# Substitutions in a minibinder against deoxyuridine 5'-triphosphate nucleotidohydrolase

The target is deoxyuridine 5'-triphosphate nucleotidohydrolase.

Target sequence: MVQKIELKVKKLEHFDSELPLPSYETAGAAGADLRASMPNKETLVIPAGKRVLVPTGLSYEIPEGYEVQVRPRSGMSLKTNLLIVNSPGTIDCDYRGEIKIIIGNFGDDEAHIEHGDRIAQMVIAPVTQATIVETTSLSETERGQGGFGSTGKK

Starting binder: SDDDFSESFGQGPYSDEEMAKLMSIYRRLKRQIREAKGNPKRLRKLKRMLQNFLRLFPGFKRWLERNQ

Predicted starting complex, target first:
Amino acid sequence: MVQKIELKVKKLEHFDSELPLPSYETAGAAGADLRASMPNKETLVIPAGKRVLVPTGLSYEIPEGYEVQVRPRSGMSLKTNLLIVNSPGTIDCDYRGEIKIIIGNFGDDEAHIEHGDRIAQMVIAPVTQATIVETTSLSETERGQGGFGSTGKK
Amino acid sequence: SDDDFSESFGQGPYSDEEMAKLMSIYRRLKRQIREAKGNPKRLRKLKRMLQNFLRLFPGFKRWLERNQ
Repeated sequence: MVQKIELKVKKLEHFDSELPLPSYETAGAAGADLRASMPNKETLVIPAGKRVLVPTGLSYEIPEGYEVQVRPRSGMSLKTNLLIVNSPGTIDCDYRGEIKIIIGNFGDDEAHIEHGDRIAQMVIAPVTQATIVETTSLSETERGQGGFGSTGKK
Repeated sequence: SDDDFSESFGQGPYSDEEMAKLMSIYRRLKRQIREAKGNPKRLRKLKRMLQNFLRLFPGFKRWLERNQ
């Protein structure tokens, strides 16, 4: 059973209204594509060895208990010299600023991002916090001390 | 602030998934450098790319230095 949540999306002043909002491309899609939306529709240059902050023109109201994770599009880091590393790729539910994507270029030549390019994907995920409870003993499992626990099992 | 968002890029700490991705790219670049023996232009390009990669991910570079 797939649970759906409402994600309120605000178009900022420079968002190109001709661009679609993020959507899931297929029924099997893990995330929704995010597009670059540059204020003047310009091409963004990423010099070799540098990173840039790519605007999307969007801000979100993420419901409490959830976060948005920004991830590379499938195969991006294997097919290009461009990278998004997931830290700090998390957008907390109280963030109201523009969604911006940090893209680094480890190649030897400059790279370009065109206005409207799909540059990342977003994944909506629940956030679970643990109540930390100290204990002097742990329950036994069939696995036992399969990891590197400090207490031995026979 | 929002500006701290860009300044933390590449510092870590990294999740297991992120570390595996960084190691994969690092190992690929190292392999390509070994395979480029006898091709000075290609070797120079690949070494610049490795430098660029490590500069973009200083937390990973520090991890490598501690674990090698």

Every structure and binding outcome here is computed, not measured.

## The binder's three helices and first loop

Round 1 makes D2Y in the binder's first helix and G12P in the following loop, where neither original residue steadily touches the target. Is binding preserved?

Prediction: No, it is reduced, and the starting design remains the parent. Neither new residue finds a steady contact, the binder shifts, and its F9 leaves target R51 and I102. Proline may restrict the loop, though the two substitutions are not tested separately.

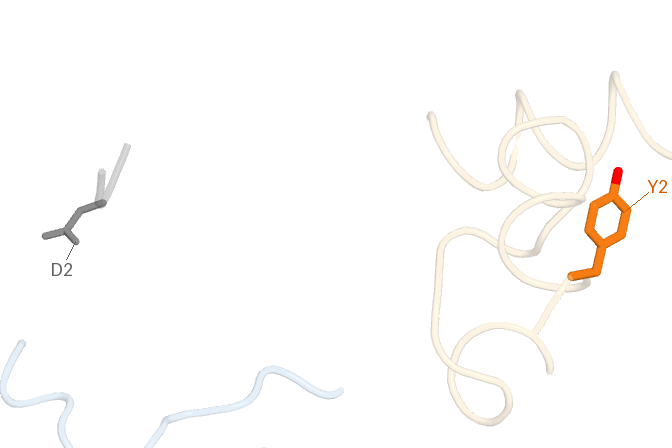
D2Y with the old binder overlaid on the new pose, old side chain gray and new orange; target residues, blue elsewhere, are too distant to draw. Here and below, any dashes link polar atoms that lie close in one sampled model; the discussion ignores those that don't recur across predictions.

In helix 2, binder E18 rests against target V85. After E18Y in round 2, how well does the design bind?

Prediction: Probably better than before, and this becomes the parent. The pose adjusts, with Y18 lying against target P72 and S87 and hydrogen-bonding to the I84 backbone. A ring with a hydroxyl plausibly suits this partly nonpolar, partly polar patch.

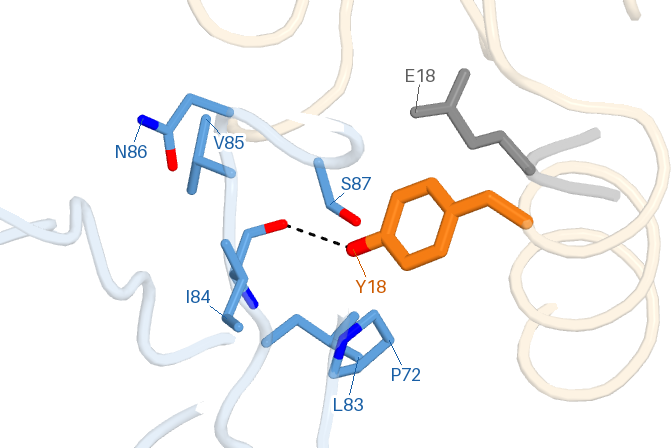
E18Y beside target P72, I84, V85 and S87.

In helix 3, binder K45 touches target D108, while binder N52 meets target G49 and F106 and hydrogen-bonds to the G107 backbone. Do K45R and N52R, in round 3, tighten or loosen the modelled complex?

Prediction: They loosen it greatly, and both are dropped. No reliable pose emerges, so contacts cannot explain the loss. Arginine may be too long for the space asparagine occupies.

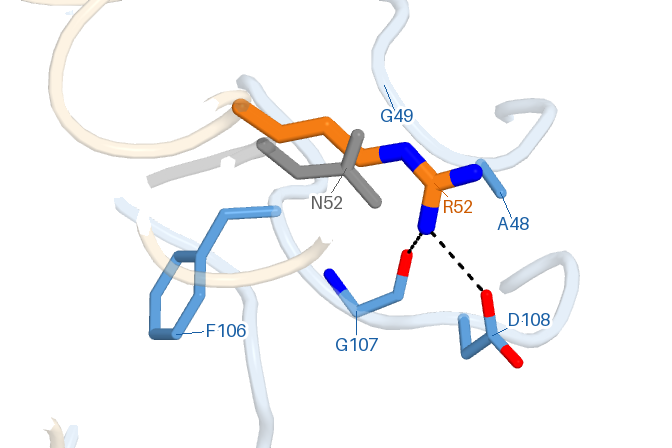
N52R with target G49, F106, G107 and D108.

Binder F9 grazes target R51, V85 and I102, and binder Y18 holds target P72, I84 and S87. If the parent acquires F9A and Y18Q in round 4, which way does binding move?

Prediction: Probably nowhere, so the parent stays. A9 touches target V85 and I102, and its backbone hydrogen-bonds to R51. Q18 bonds to the target's S87 backbone, and binder E17 forms a salt bridge with target R71. These gains may offset the lost rings.

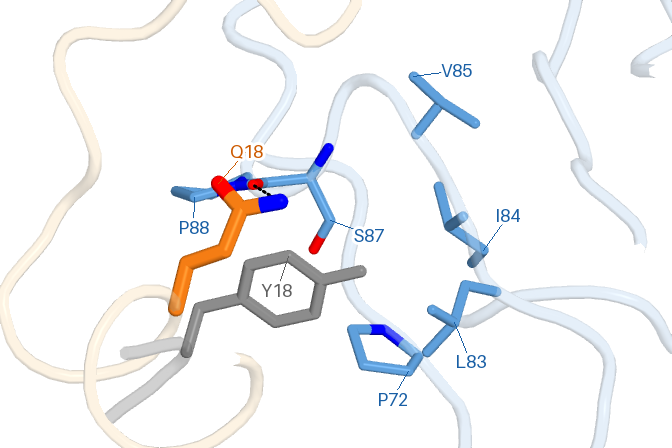
Y18Q with target P72, I84 and S87.

Round 5 makes M19F at a helix 2 position with no steady target contact. How does its predicted affinity compare with the parent's?

Prediction: It matches closely and is not kept. F19 also finds no lasting partner, so the added ring probably has little to contribute.

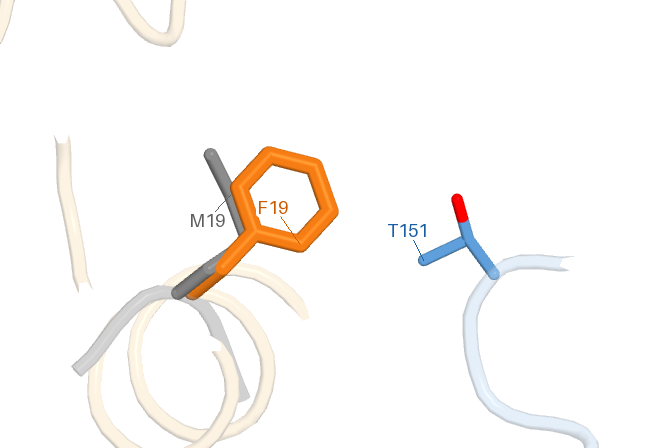
M19F near target T151.

## Around target R51, I102 and R71

Round 6 makes F5V in helix 1, where F5 lies against target R51, V52 and L53. Is binding preserved?

Prediction: Yes, essentially, and the parent stands. V5 makes no steady contact, which suggests that the ring's contacts are worth little.

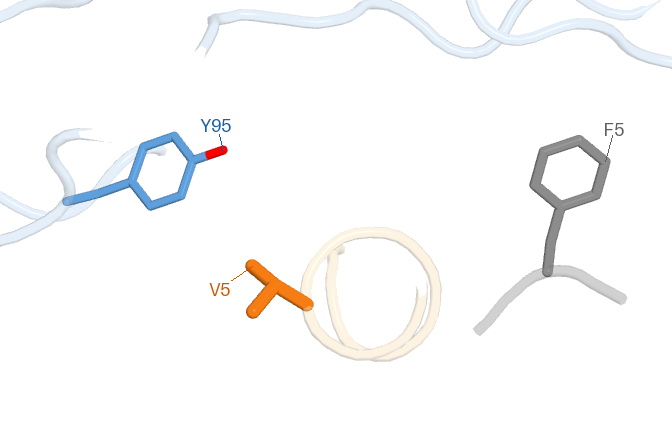
F5V near target Y95, with the old binder overlaid.

Binder F9 only brushes target R51, V85 and I102, as binder E17 does target R71. After F9I and E17R in round 7, how well does the design bind?

Prediction: Probably about as well as before, and neither is kept. I9 touches target I102, while R17 brings its positive charge near target R71. Any repulsion appears small or compensated.

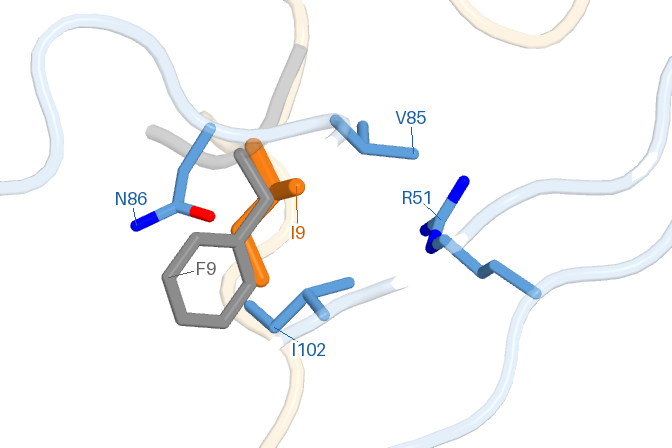
F9I with target R51, V85, N86 and I102.

Round 8 pairs S6E in helix 1 with F53L in helix 3. S6 has no steady contact, and F53 sits against target L83 and F106. Does the modelled complex tighten or loosen?

Prediction: It tightens, and both substitutions join the parent. E6 reaches target R51, binder L53 keeps the contact with target F106, and binder K21 gains a hydrogen bond to target S77. Glutamate may suit the nearby arginine, or leucine may ease the fit; neither can take sole credit.

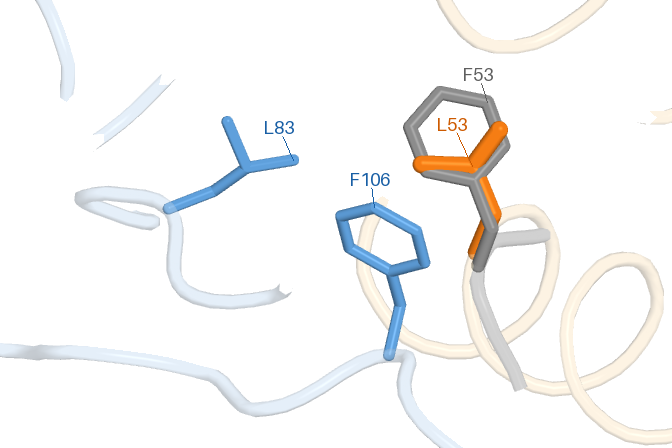
F53L beside target L83 and F106.

Round 9 makes Y18E and N52L, replacing the tyrosine at target P72, I84 and S87 and the asparagine at target G49, F106 and G107. Which way does binding move?

Prediction: Downward, most likely, so the parent stays. E18 forms a salt bridge with target R71, but L52 retains only target F106 and has no side-chain amide to bond with G107. The binder shifts, and its K45 and R48 lose target D108. Together these losses probably outweigh the new bonds.

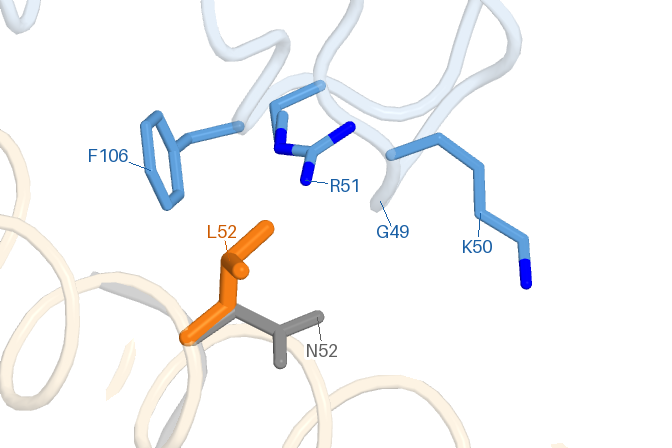
N52L with target G49, K50, R51 and F106, with the old binder overlaid.

Binder F5 now touches only target L53. How does F5I, in round 10, compare with the parent in predicted affinity?

Prediction: It is a close match and is set aside. I5 has no steady partner and binder F9 loses target I102, again suggesting dispensable contacts.

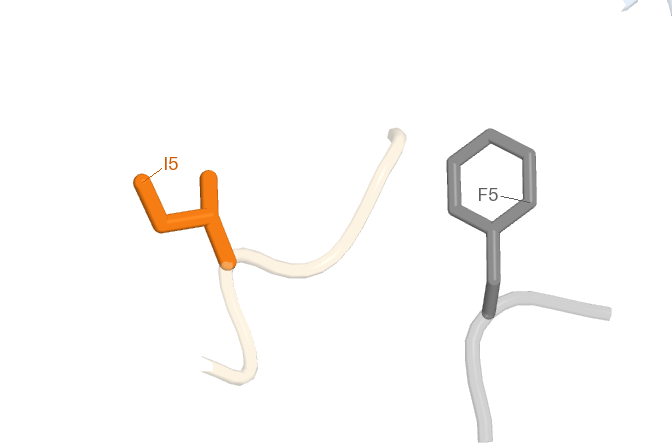
F5I with the old binder overlaid and no target residue close enough to draw.

Round 11 combines F5V and F9V, removing one ring from target L53 and another from target N86 and I102. Is binding preserved?

Prediction: Yes, essentially, and the parent is unchanged. V5 finds target I102, while V9 has no steady contact. Apparently neither ring is needed.

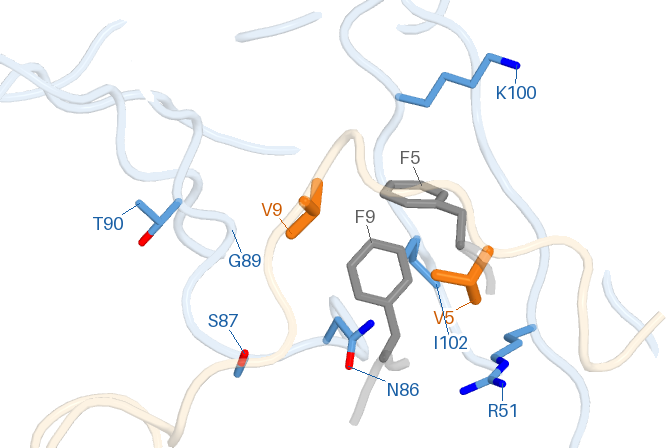
F5V and F9V near target R51, N86 and I102, with the old binder overlaid.

## Along the target from S77 to S87

In helix 2, binder I25 nestles against target L83 and F106. After I25F in round 12, how well does the design bind?

Prediction: Probably far less well, so I25 stays. F25 keeps both partners and adds target S77, but binder K21 loses its bond to S77 and binder M49 loses target F106. The larger ring seems to disturb its neighbours' fit.

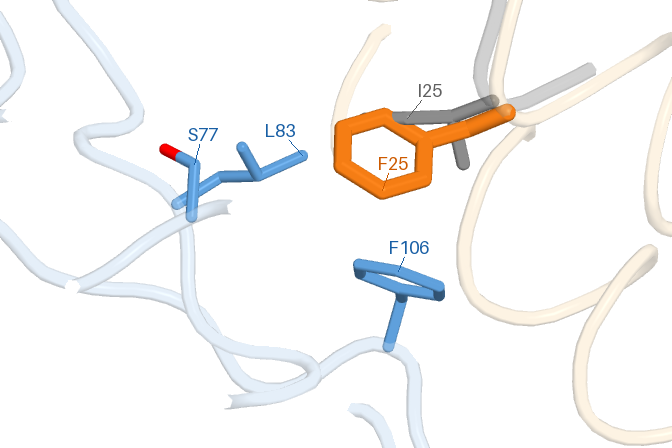
I25F against target S77, L83 and F106.

Round 13 makes F9Y, adding a hydroxyl to the ring that touches target N86 and I102. Does this tighten or loosen the modelled complex?

Prediction: Neither, and the parent stands. Y9 touches only target I102, and its hydroxyl apparently adds nothing useful.

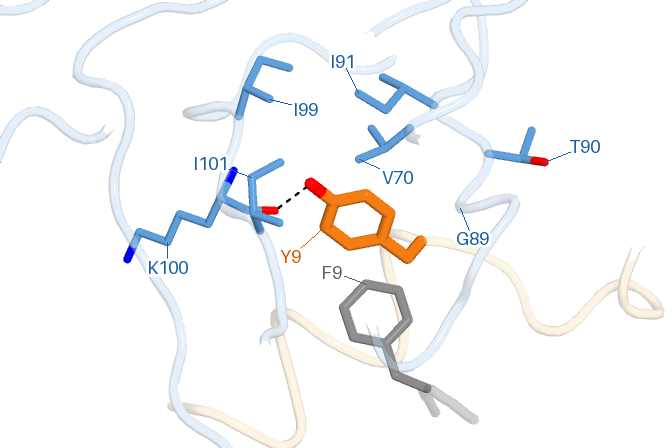
F9Y near target G89, T90 and K100, with the old binder overlaid.

Binder F9 still meets target N86 and I102, and binder K21, in helix 2, hydrogen-bonds to target S77. If the parent acquires F9A and K21I in round 14, which way does binding move?

Prediction: Upward, most likely, and both are carried forward. A9 fits against target V85 and N86, while I21 merely skims target P72, S77 and L83. These modest contacts do not clearly explain the gain. Alanine may let the loop settle, but neither substitution is tested alone.

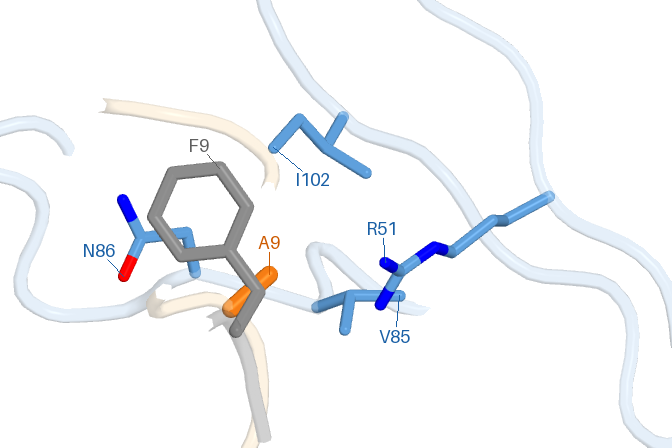
F9A with target R51, V85, N86 and I102.

## The patches at target P72 and F106

Round 15 makes Y18I and L56A. Y18 engages target P72, I84 and S87, while L56, in helix 3, covers target R51, G104, N105 and F106. How does predicted affinity compare with the parent's?

Prediction: It falls far short, and both are discarded. In a shifted pose, I18 keeps only target P72. A56 touches target G49 and G104, with a backbone hydrogen bond to G49, but misses F106. Lost nonpolar packing at either position could be responsible.

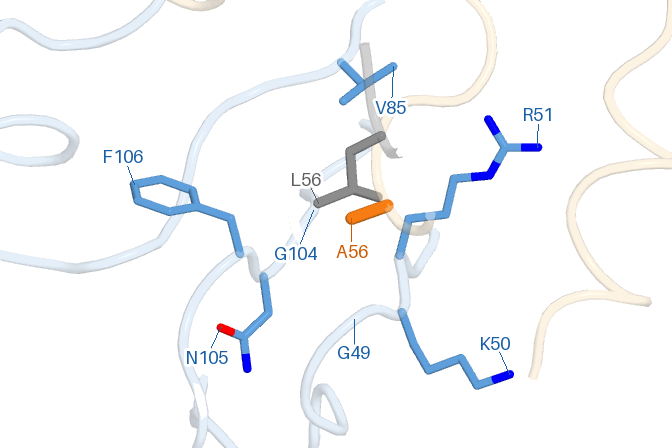
L56A with target G49, R51, G104, N105 and F106.

Round 16 makes Y18E, removing the ring from target P72, I84 and S87, and I25V, shortening the side chain on target L83 and F106. Is binding preserved?

Prediction: Yes, essentially, and the parent stays. E18 only brushes target N86, S87 and G89, and V25 keeps target F106. A new hydrogen bond from the binder's P13 backbone to target S87 may compensate, so tyrosine's advantage seems to depend on its surroundings.

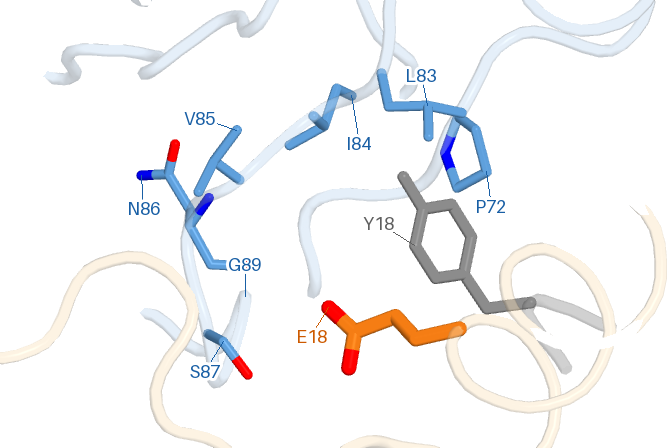
Y18E with target P72, N86, S87 and G89.

Round 17 changes only the leucine covering target R51, G104, N105 and F106. After L56Q, how well does the design bind?

Prediction: Probably much less well, so L56 stays. Q56 hydrogen-bonds to the backbones of target G49 and N105, but the pose shifts, binder E6 loses its backbone bond to target R51, and binder A9 leaves target V85. Polar bonds appear to be a poor exchange for leucine's packing.

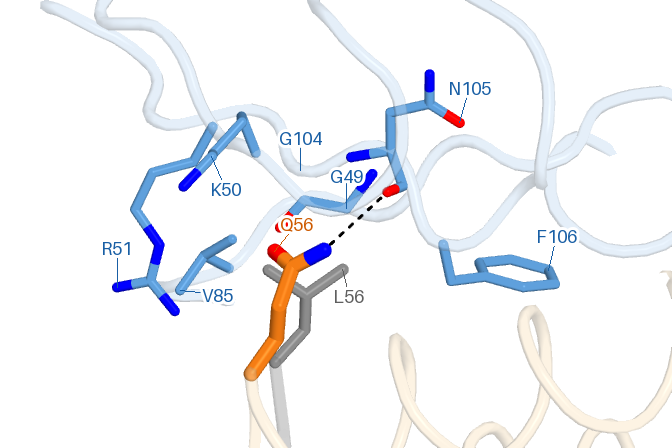
L56Q beside target G49, G104, N105 and F106.

Binder I21 lightly touches target P72, S77 and L83. Does I21Y, in round 18, tighten or loosen the modelled complex?

Prediction: Neither, and it is not kept. Y21 sits more fully against those residues, but binder A9 loses target V85 and binder L53 loses target F106. The gains and losses may cancel.

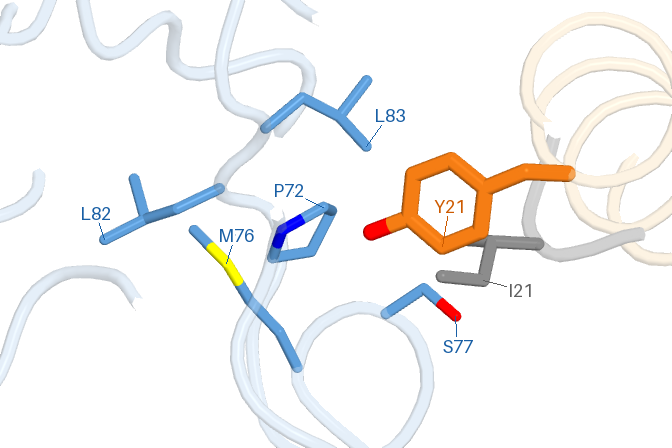
I21Y with target P72, S77 and L83.

Binder L53 touches target F106, and binder L56 spans target R51 and G104 through F106. If the parent acquires L53W and L56T in round 19, which way does binding move?

Prediction: Sharply downward, most likely, and both are rejected. There is no dependable pose from which to read contacts. Tryptophan may crowd the site, and threonine may cover it too poorly.

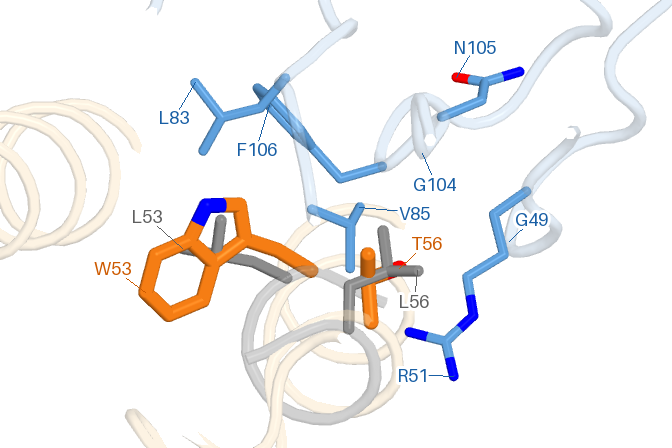
L53W and L56T with target R51, L83, G104 and F106.

## What the target wants

The best design comes from round 14. It carries S6E, F9A, E18Y, K21I and F53L, and is predicted to bind far better than the start, with a confidently modelled interface.

Final binder: SDDDFEESAGQGPYSDEYMAILMSIYRRLKRQIREAKGNPKRLRKLKRMLQNLLRLFPGFKRWLERNQ

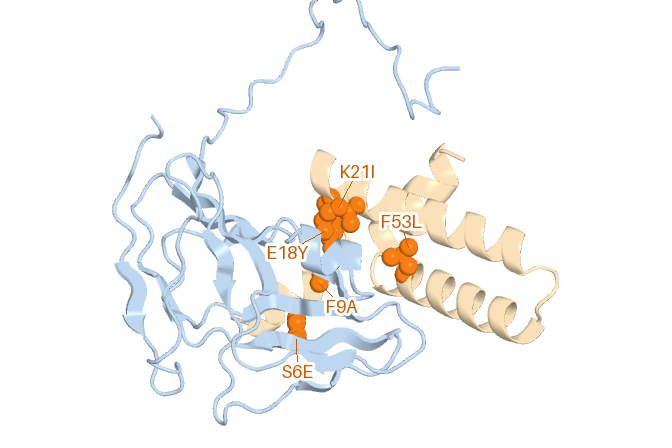
The final complex, target pale blue and binder pale orange, with side chains changed from the start as orange spheres.

The predictions favor medium-sized nonpolar side chains around target F106, supplied by binder I25, M49, L53 and L56, with binder F57 on target L83 and V85. Leucine is preferred at 56, where every variant with a smaller or polar residue fares far worse. Extra bulk at 25 is best avoided, although valine is tolerated alongside Y18E.

Beside this patch, the favored designs keep binder N52 bonded to the target's G107 backbone and positive K45 and R48 near target D108. Both variants replacing N52 lose ground, though each carries a second substitution. Tyrosine at 18 helps at target P72, I84 and S87 but is replaceable in some combinations.

Binder E6 with L53, and A9 with I21, are favored as pairs. Positions 5 and 9 need no aromatic ring, and across the interface the predictions give little reason to add contacts at the expense of the fit around target F106.